# Reading an antibody interface with a PqqD family protein

The target, a PqqD family protein from Betaproteobacteria: MKSAKLKLRPHVRLETDAEGKGGMMLDTQSGTICACNESAWASLKALKRGADADALAKGLTTIFEVDPDTARKDVLALVGELQLMDLLEQK

The starting antibody Fv: VH: EVQLVESGGGLVQPGRSLRLSCAASGFSFRNFSMHWVRQVPGKGLEWVSGIDKRGSTTGYVKSVKGRFTISRDNAKNSLYLQMNSLRAEDTALYYCVKMDRYYHLYYFYLSWGQGTLVTVSS VL: DIQMTQSPSTLSASVGDRVTITCRASQSIDDGLAWYQQKPGKAPKFLIYKASLLQRGTPSRFSGSGDGTEFSLTISSLQPDDFATYYCLEYYSDRLTFGQGTKVEIK

The two are predicted to dock like this:
Amino acid sequence: MKSAKLKLRPHVRLETDAEGKGGMMLDTQSGTICACNESAWASLKALKRGADADALAKGLTTIFEVDPDTARKDVLALVGELQLMDLLEQK
Amino acid sequence: EVQLVESGGGLVQPGRSLRLSCAASGFSFRNFSMHWVRQVPGKGLEWVSGIDKRGSTTGYVKSVKGRFTISRDNAKNSLYLQMNSLRAEDTALYYCVKMDRYYHLYYFYLSWGQGTLVTVSS
Amino acid sequence: DIQMTQSPSTLSASVGDRVTITCRASQSIDDGLAWYQQKPGKAPKFLIYKASLLQRGTPSRFSGSGDGTEFSLTISSLQPDDFATYYCLEYYSDRLTFGQGTKVEIK
Repeated sequence: MKSAKLKLRPHVRLETDAEGKGGMMLDTQSGTICACNESAWASLKALKRGADADALAKGLTTIFEVDPDTARKDVLALVGELQLMDLLEQK
Repeated sequence: EVQLVESGGGLVQPGRSLRLSCAASGFSFRNFSMHWVRQVPGKGLEWVSGIDKRGSTTGYVKSVKGRFTISRDNAKNSLYLQMNSLRAEDTALYYCVKMDRYYHLYYFYLSWGQGTLVTVSS
Repeated sequence: DIQMTQSPSTLSASVGDRVTITCRASQSIDDGLAWYQQKPGKAPKFLIYKASLLQRGTPSRFSGSGDGTEFSLTISSLQPDDFATYYCLEYYSDRLTFGQGTKVEIK
């Protein structure tokens, strides 16, 4: 699937935990702090630099032993949550 | 910004009915579950009823089930609570509440209106 | 239905004290628990969600812990602004269940 490039707004920070396997997302404008699972964390790191949904899903299948359909559903669910929270750049 | 404005409260006799309304703005109303929460003056909060974003699933606290009906109109960005067979113990300030609950980003938040007072008294 | 029980109902403390409030759920709610503060005539101010994560603006002297059925809110060094009523709230279910509250009063 080819889709628009998605990127986190600049005021969104990612704070890696001590183990390096996950972390917290901080929206510095609202002060909101979110924990997230490992797959969401992997996608958030990619979104910091910019990625489309296909690239995010492929990244998940590379990192985790998941099928492509499950990876795509997880990516779309995460992107939907980020859009509802207004944390993605508009392009 | 999120704005929730309740209306329809008042003084009524036991056994009568009231309909509460909540006008919502500043967010995509159709994408969020909505709730009514009440507070007896000087007491804590009690969840009364909730409705999912499509209006297909509703829930009620036991004391109001069968008497109250929650509904929403996504075209009008409005939430409603029909309150029938009112009792003295239904006297409270009723809040319209927007719930933000996210599962991948593990976040929770409630946005509140100012409340509308319902007094049930002889 | 889930029931939330707080203790104590009232707590007297002095500025600088360490204060702990507990909340028990009648069944497991995992970490789907929030704490909020309310002063008379004011809207609730949410302090903590997911049992231990601080909302923006929550001073670092507040901390939360717990998972399953037993939860606590701790204020490490009570400040004058902290005299208020504190409530827990479960949001694990499709409804919201509130604890009955703990009033923190000046000693």

The site joins a helical face, including target L78, E81, L84 and M85, to a stretch of strand and loop from target G31 to N37. Heavy CDR-H3 covers both, burying heavy L105 among hydrophobic side chains and hydrogen bonding to target E81 through its backbone. CDR-H1 and CDR-L2 flank it.

All structures and binding effects here are computed predictions, not measurements. Antibody residues are marked heavy or light and numbered sequentially along each chain. Each variant is compared with the template, the best design so far.

## 1. Heavy Y102N and Y107H

Does this pair leave binding intact?

Prediction: No, it impairs binding severely.

In the template, heavy Y102 rests against target E81, L84 and M85, and heavy Y107 against target T32 and C34. The variant cannot be placed reliably. Smaller, polar side chains probably cover these surfaces poorly, though neither edit can be blamed alone.

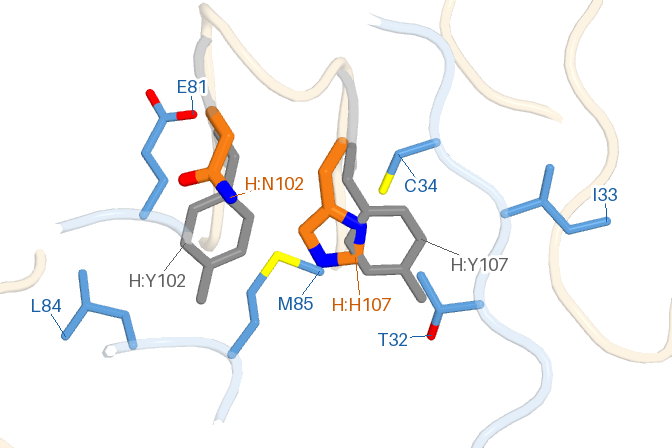
Heavy Y102N and Y107H near target T32, C34, L84 and M85, with old side chains gray, new ones orange and target residues blue. Dashes in these pictures mark polar contacts in a single prediction; the text goes by what most predictions agree on, which may be fewer bonds.

## 2. Heavy Y103R and H104F

Does this variant lose or gain affinity?

Prediction: Neither, so the template stays.

Heavy R103 keeps the backbone hydrogen bond to target E81. Heavy F104 gives up histidine's side-chain bond to that glutamate but reaches target D74, A77 and L78. The loss and gain may cancel.

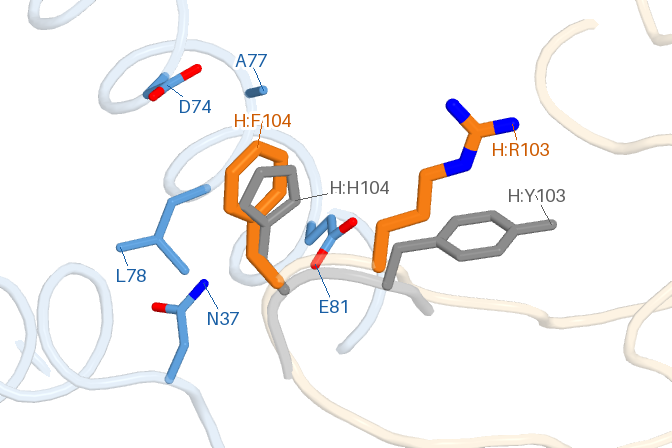
Heavy Y103R and H104F beside target D74, A77, L78 and E81.

## 3. Heavy Y102L

Does this edit reduce the antibody's hold on the target?

Prediction: Yes, the hold is reduced.

Leucine still meets target E81 and M85 but loses L84. New contacts from heavy H104 to target D74 and L78 apparently fail to compensate, suggesting that the ring's reach matters beyond simple hydrophobicity.

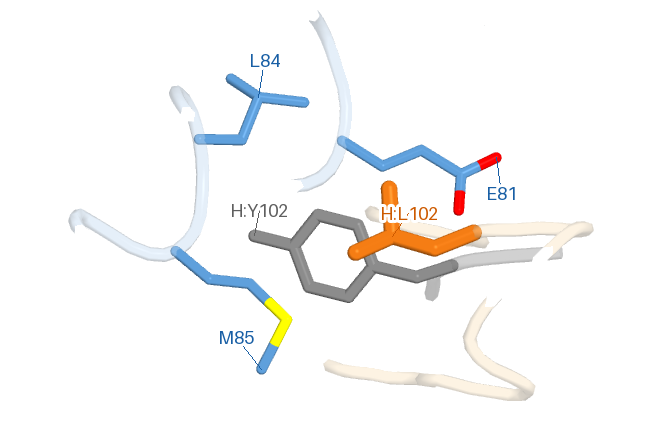
Heavy Y102L with target E81, L84 and M85.

## 4. Heavy H104M and light L54S

Is this pair affinity-enhancing, affinity-reducing or affinity-neutral?

Prediction: Affinity-enhancing. It becomes the template.

Methionine trades the side-chain hydrogen bond to target E81 for packing along target D74, A77 and L78, while the backbone bond survives. A flexible, nonpolar chain may suit this helix. Light position 54 has no lasting contact before or after, although an indirect contribution remains possible.

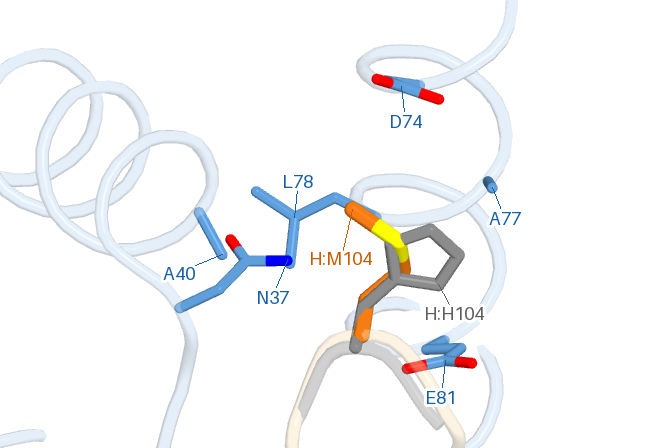
Heavy H104M among target D74, A77, L78 and E81.

## 5. Heavy Y102R and light L53Y

Do these edits hurt or help binding?

Prediction: They hurt badly.

No dependable binding geometry emerges. Arginine may be a poor match for hydrophobic target L84 and M85, despite the nearby glutamate. Light L53 only grazes target A35, but a bulkier tyrosine could also interfere.

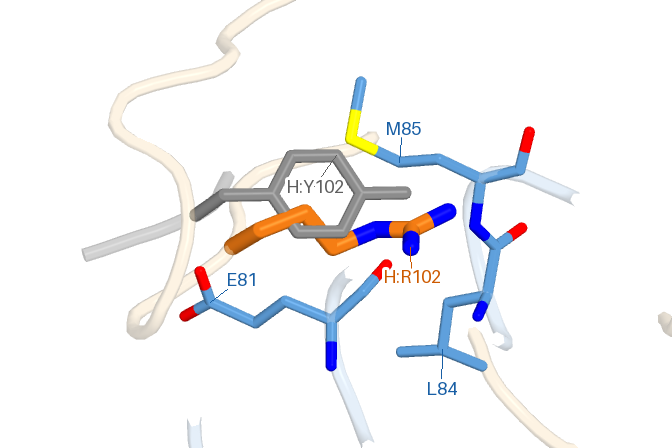
Heavy Y102R, laid onto the template's pose, near target E81, L84 and M85.

## 6. Heavy F32L and Y102A, light L53I and Q55L

Could these edits weaken the interaction?

Prediction: Yes, they likely weaken it greatly.

The heavy edits remove two rings that lie against target L84, while the light edits alter residues with only glancing contacts. The variant's placement is uncertain, so lost aromatic packing is plausible as a cause but unproven.

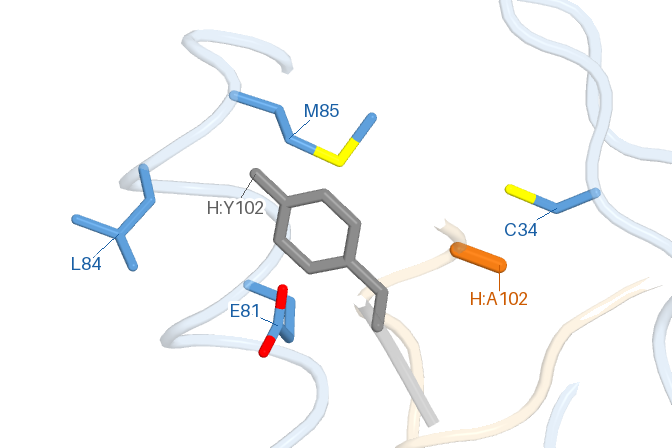
Heavy Y102A near target C34, E81, L84 and M85.

## 7. Heavy Y106Q

Does this edit leave binding intact?

Prediction: Yes, and it improves it. The edit is carried forward.

Glutamine keeps contact with target C36 and N37 but releases A35. Backbone hydrogen bonds appear between heavy M104 and target N37, and between heavy L105 and target A35. Heavy M104 also reaches target A40. The slimmer side chain probably lets the two backbones settle together.

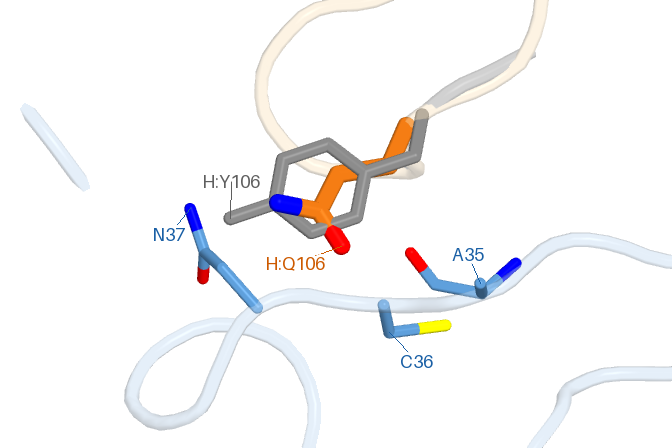
Heavy Y106Q beside target A35, C36 and N37.

## 8. Light L53I

Is affinity lost or gained relative to the template?

Prediction: Neither gain nor loss, and the template stays.

Leucine only brushes target M24 and A35, whereas isoleucine sits against both. This closer fit at the rim seems insufficient by itself.

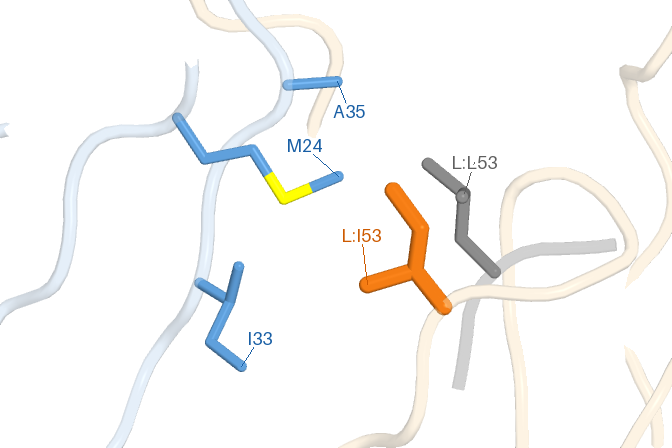
Light L53I with target M24, I33 and A35.

## 9. Heavy Y103P

Does proline here loosen the antibody's hold?

Prediction: No, the hold is essentially unaffected. Tyrosine stays.

Proline lacks an amide hydrogen, and the backbone bond to target E81 disappears, leaving faint contact with target N37 and E81. Neighbouring backbone bonds may secure the glutamate well enough.

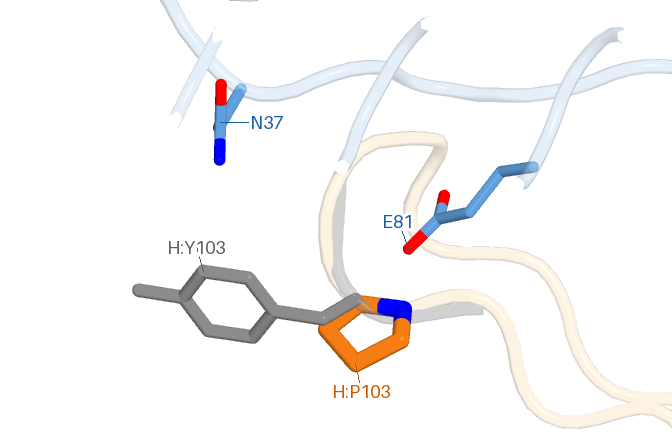
Heavy Y103P beside target N37 and E81.

## 10. Heavy Y102F and M104W, light L53I and Q55D

Does this set count as affinity-enhancing, affinity-reducing or affinity-neutral?

Prediction: Affinity-enhancing. All four edits enter the template.

Heavy F102 retains tyrosine's contacts without the hydroxyl. Heavy W104 keeps its backbone bonds and packs against target N37 in place of A40. Light I53 settles against target M24, I33 and A35, while light D55 stays peripheral.

Light R56 gains a backbone bond to target G31 as heavy L105 loses its bond to target A35. The benefit may be spread across the interface, and no single edit can claim it.

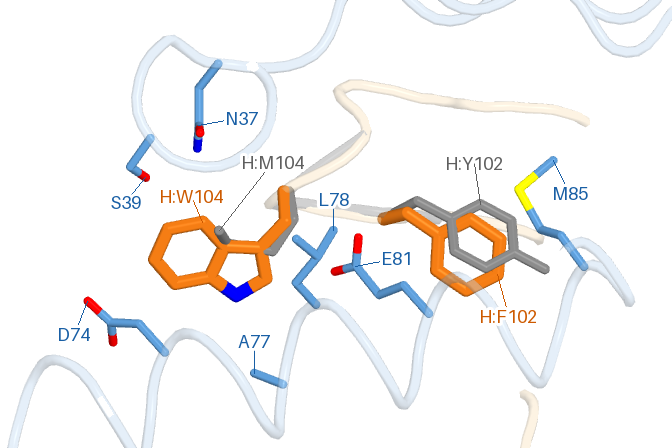
Heavy Y102F and M104W among target N37, D74, L78, E81 and M85.

## 11. Heavy R54S and W104K

Does this pair hurt or help binding?

Prediction: Neither. The template is unchanged.

Lysine keeps the backbone bonds and much of tryptophan's packing, adding a salt bridge to target D74 and a hydrogen bond to target S39. These may offset losing the ring. Heavy position 54 makes no steady contact either way.

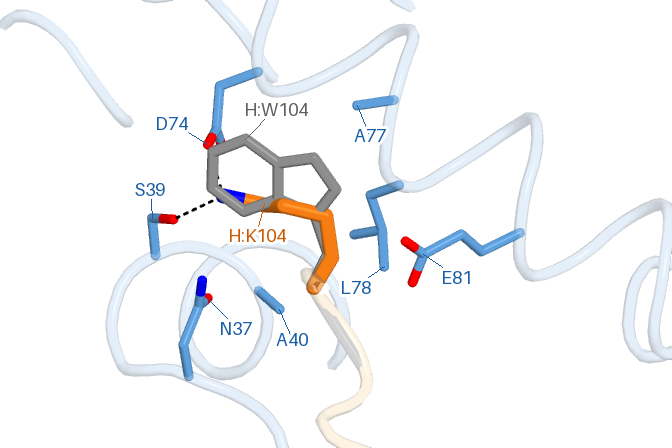
Heavy W104K with target N37, S39, D74 and E81.

## 12. Heavy F32L, F102Y and W104Y, light K50Q

Could this combination weaken the interaction?

Prediction: Yes, likely by a large margin.

Heavy L32 loses target L84, light Q50 only skims target A35, and light I53 slips off target I33. Both tyrosines largely preserve the earlier contacts, with heavy Y104 adding a hydrogen bond to target D74. The flanking losses therefore look the likelier cause, though none is isolated.

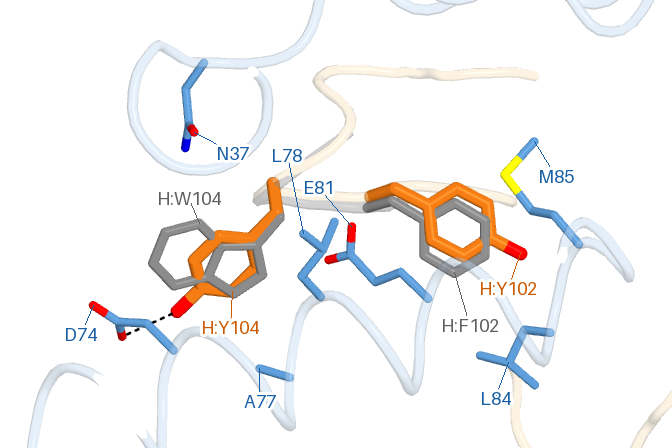
Heavy F102Y and W104Y near target D74, E81, L84 and M85.

## 13. Heavy N31L and F32V, light I53D and R56N

Do these edits leave binding intact?

Prediction: No, they impair it sharply.

The antibody shifts. Heavy L31 still meets target L84, but heavy V32 hardly reaches it. Light D53 leaves target M24, I33 and A35, a nonpolar patch presumably ill suited to a charge. Backbone bonds from light position 56 to target G31 and from heavy L105 to target C36 also vanish. Several losses may share the blame.

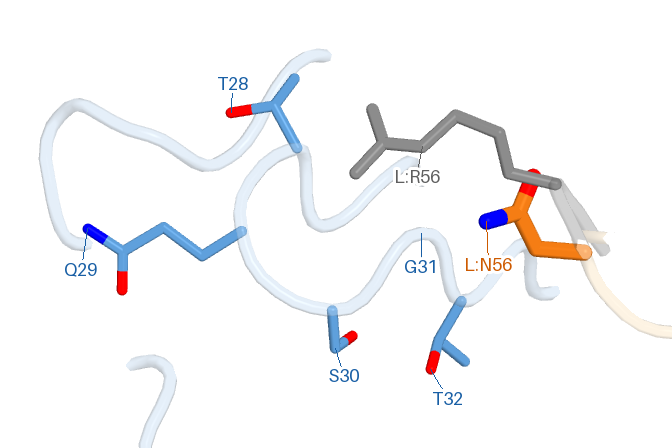
Light R56N beside target T28, Q29, S30, G31 and T32.

## 14. Heavy Y103P

On the present template, does proline lose or gain affinity?

Prediction: Neither, and tyrosine stays.

The backbone bond to target E81 again gives way to marginal contact, supporting the inference that this particular bond is dispensable.

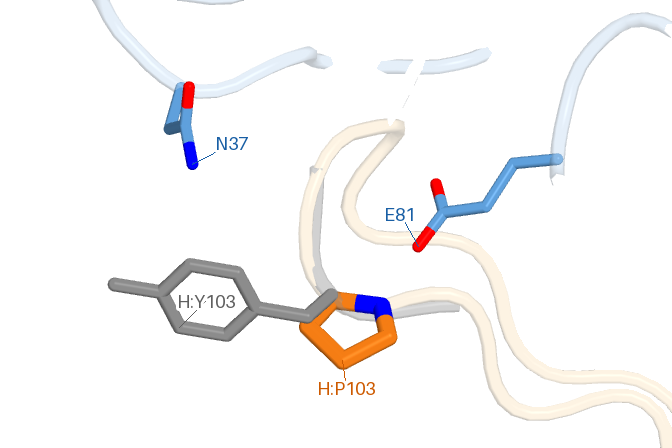
Heavy Y103P with target N37 and E81.

## 15. Heavy W104H

Does restoring histidine reduce the hold on the target?

Prediction: No, the hold is about the same. Tryptophan stays.

Histidine loses packing against target N37 and D74, but keeps both backbone bonds and contact with target A77, L78 and E81. With the loop seated this way, side-chain identity may matter less.

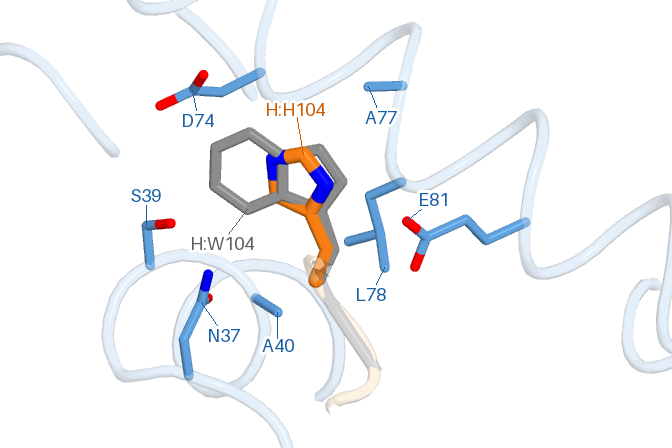
Heavy W104H among target N37, D74, A77, L78 and E81.

## 16. Heavy F102H and light R56K

Is this variant affinity-enhancing, affinity-reducing or affinity-neutral?

Prediction: Affinity-reducing.

Both positions keep their contacts, which therefore do not explain the result. A more polar ring may suit target L84 and M85 less well, but the light edit could contribute.

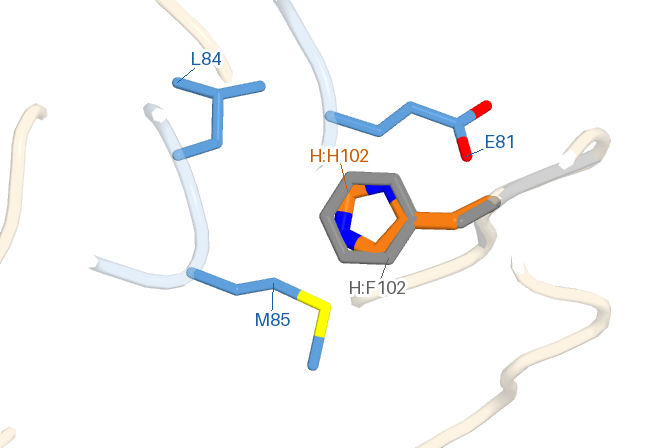
Heavy F102H beside target E81, L84 and M85.

## What this target wants

Variant 10 is the best design, predicted to bind far better than the start. It carries heavy Y102F, H104W and Y106Q, with light L53I, L54S and Q55D.

Its sequence: VH: EVQLVESGGGLVQPGRSLRLSCAASGFSFRNFSMHWVRQVPGKGLEWVSGIDKRGSTTGYVKSVKGRFTISRDNAKNSLYLQMNSLRAEDTALYYCVKMDRFYWLQYFYLSWGQGTLVTVSS VL: DIQMTQSPSTLSASVGDRVTITCRASQSIDDGLAWYQQKPGKAPKFLIYKASISDRGTPSRFSGSGDGTEFSLTISSLQPDDFATYYCLEYYSDRLTFGQGTKVEIK

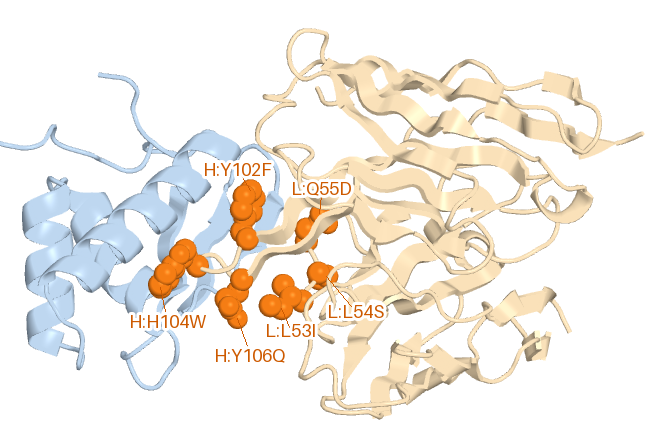
The final complex, with the target pale blue, the antibody pale orange and side chains that differ from the start as orange spheres.

The predictions favor a CDR-H3 whose backbone bonds to target C36, N37 and E81. Heavy L105, never edited, fills the hydrophobic centre, with heavy Y107 alongside. They favor phenylalanine or tyrosine at heavy 102, covering target L84 and M85, and glutamine over tyrosine at heavy 106. Heavy 104 accepts tryptophan, lysine or histidine lying along the helix, and heavy 103 tolerates even proline.

On the flanks, the favored design keeps heavy F32 against target L84, light K50 and I53 around target A35, and light R56 at target G31. Avoid small, aliphatic or strongly polar replacements at heavy 102. Shrinking heavy 32 or charging light 53 also looks risky, although that evidence comes only from combined edits.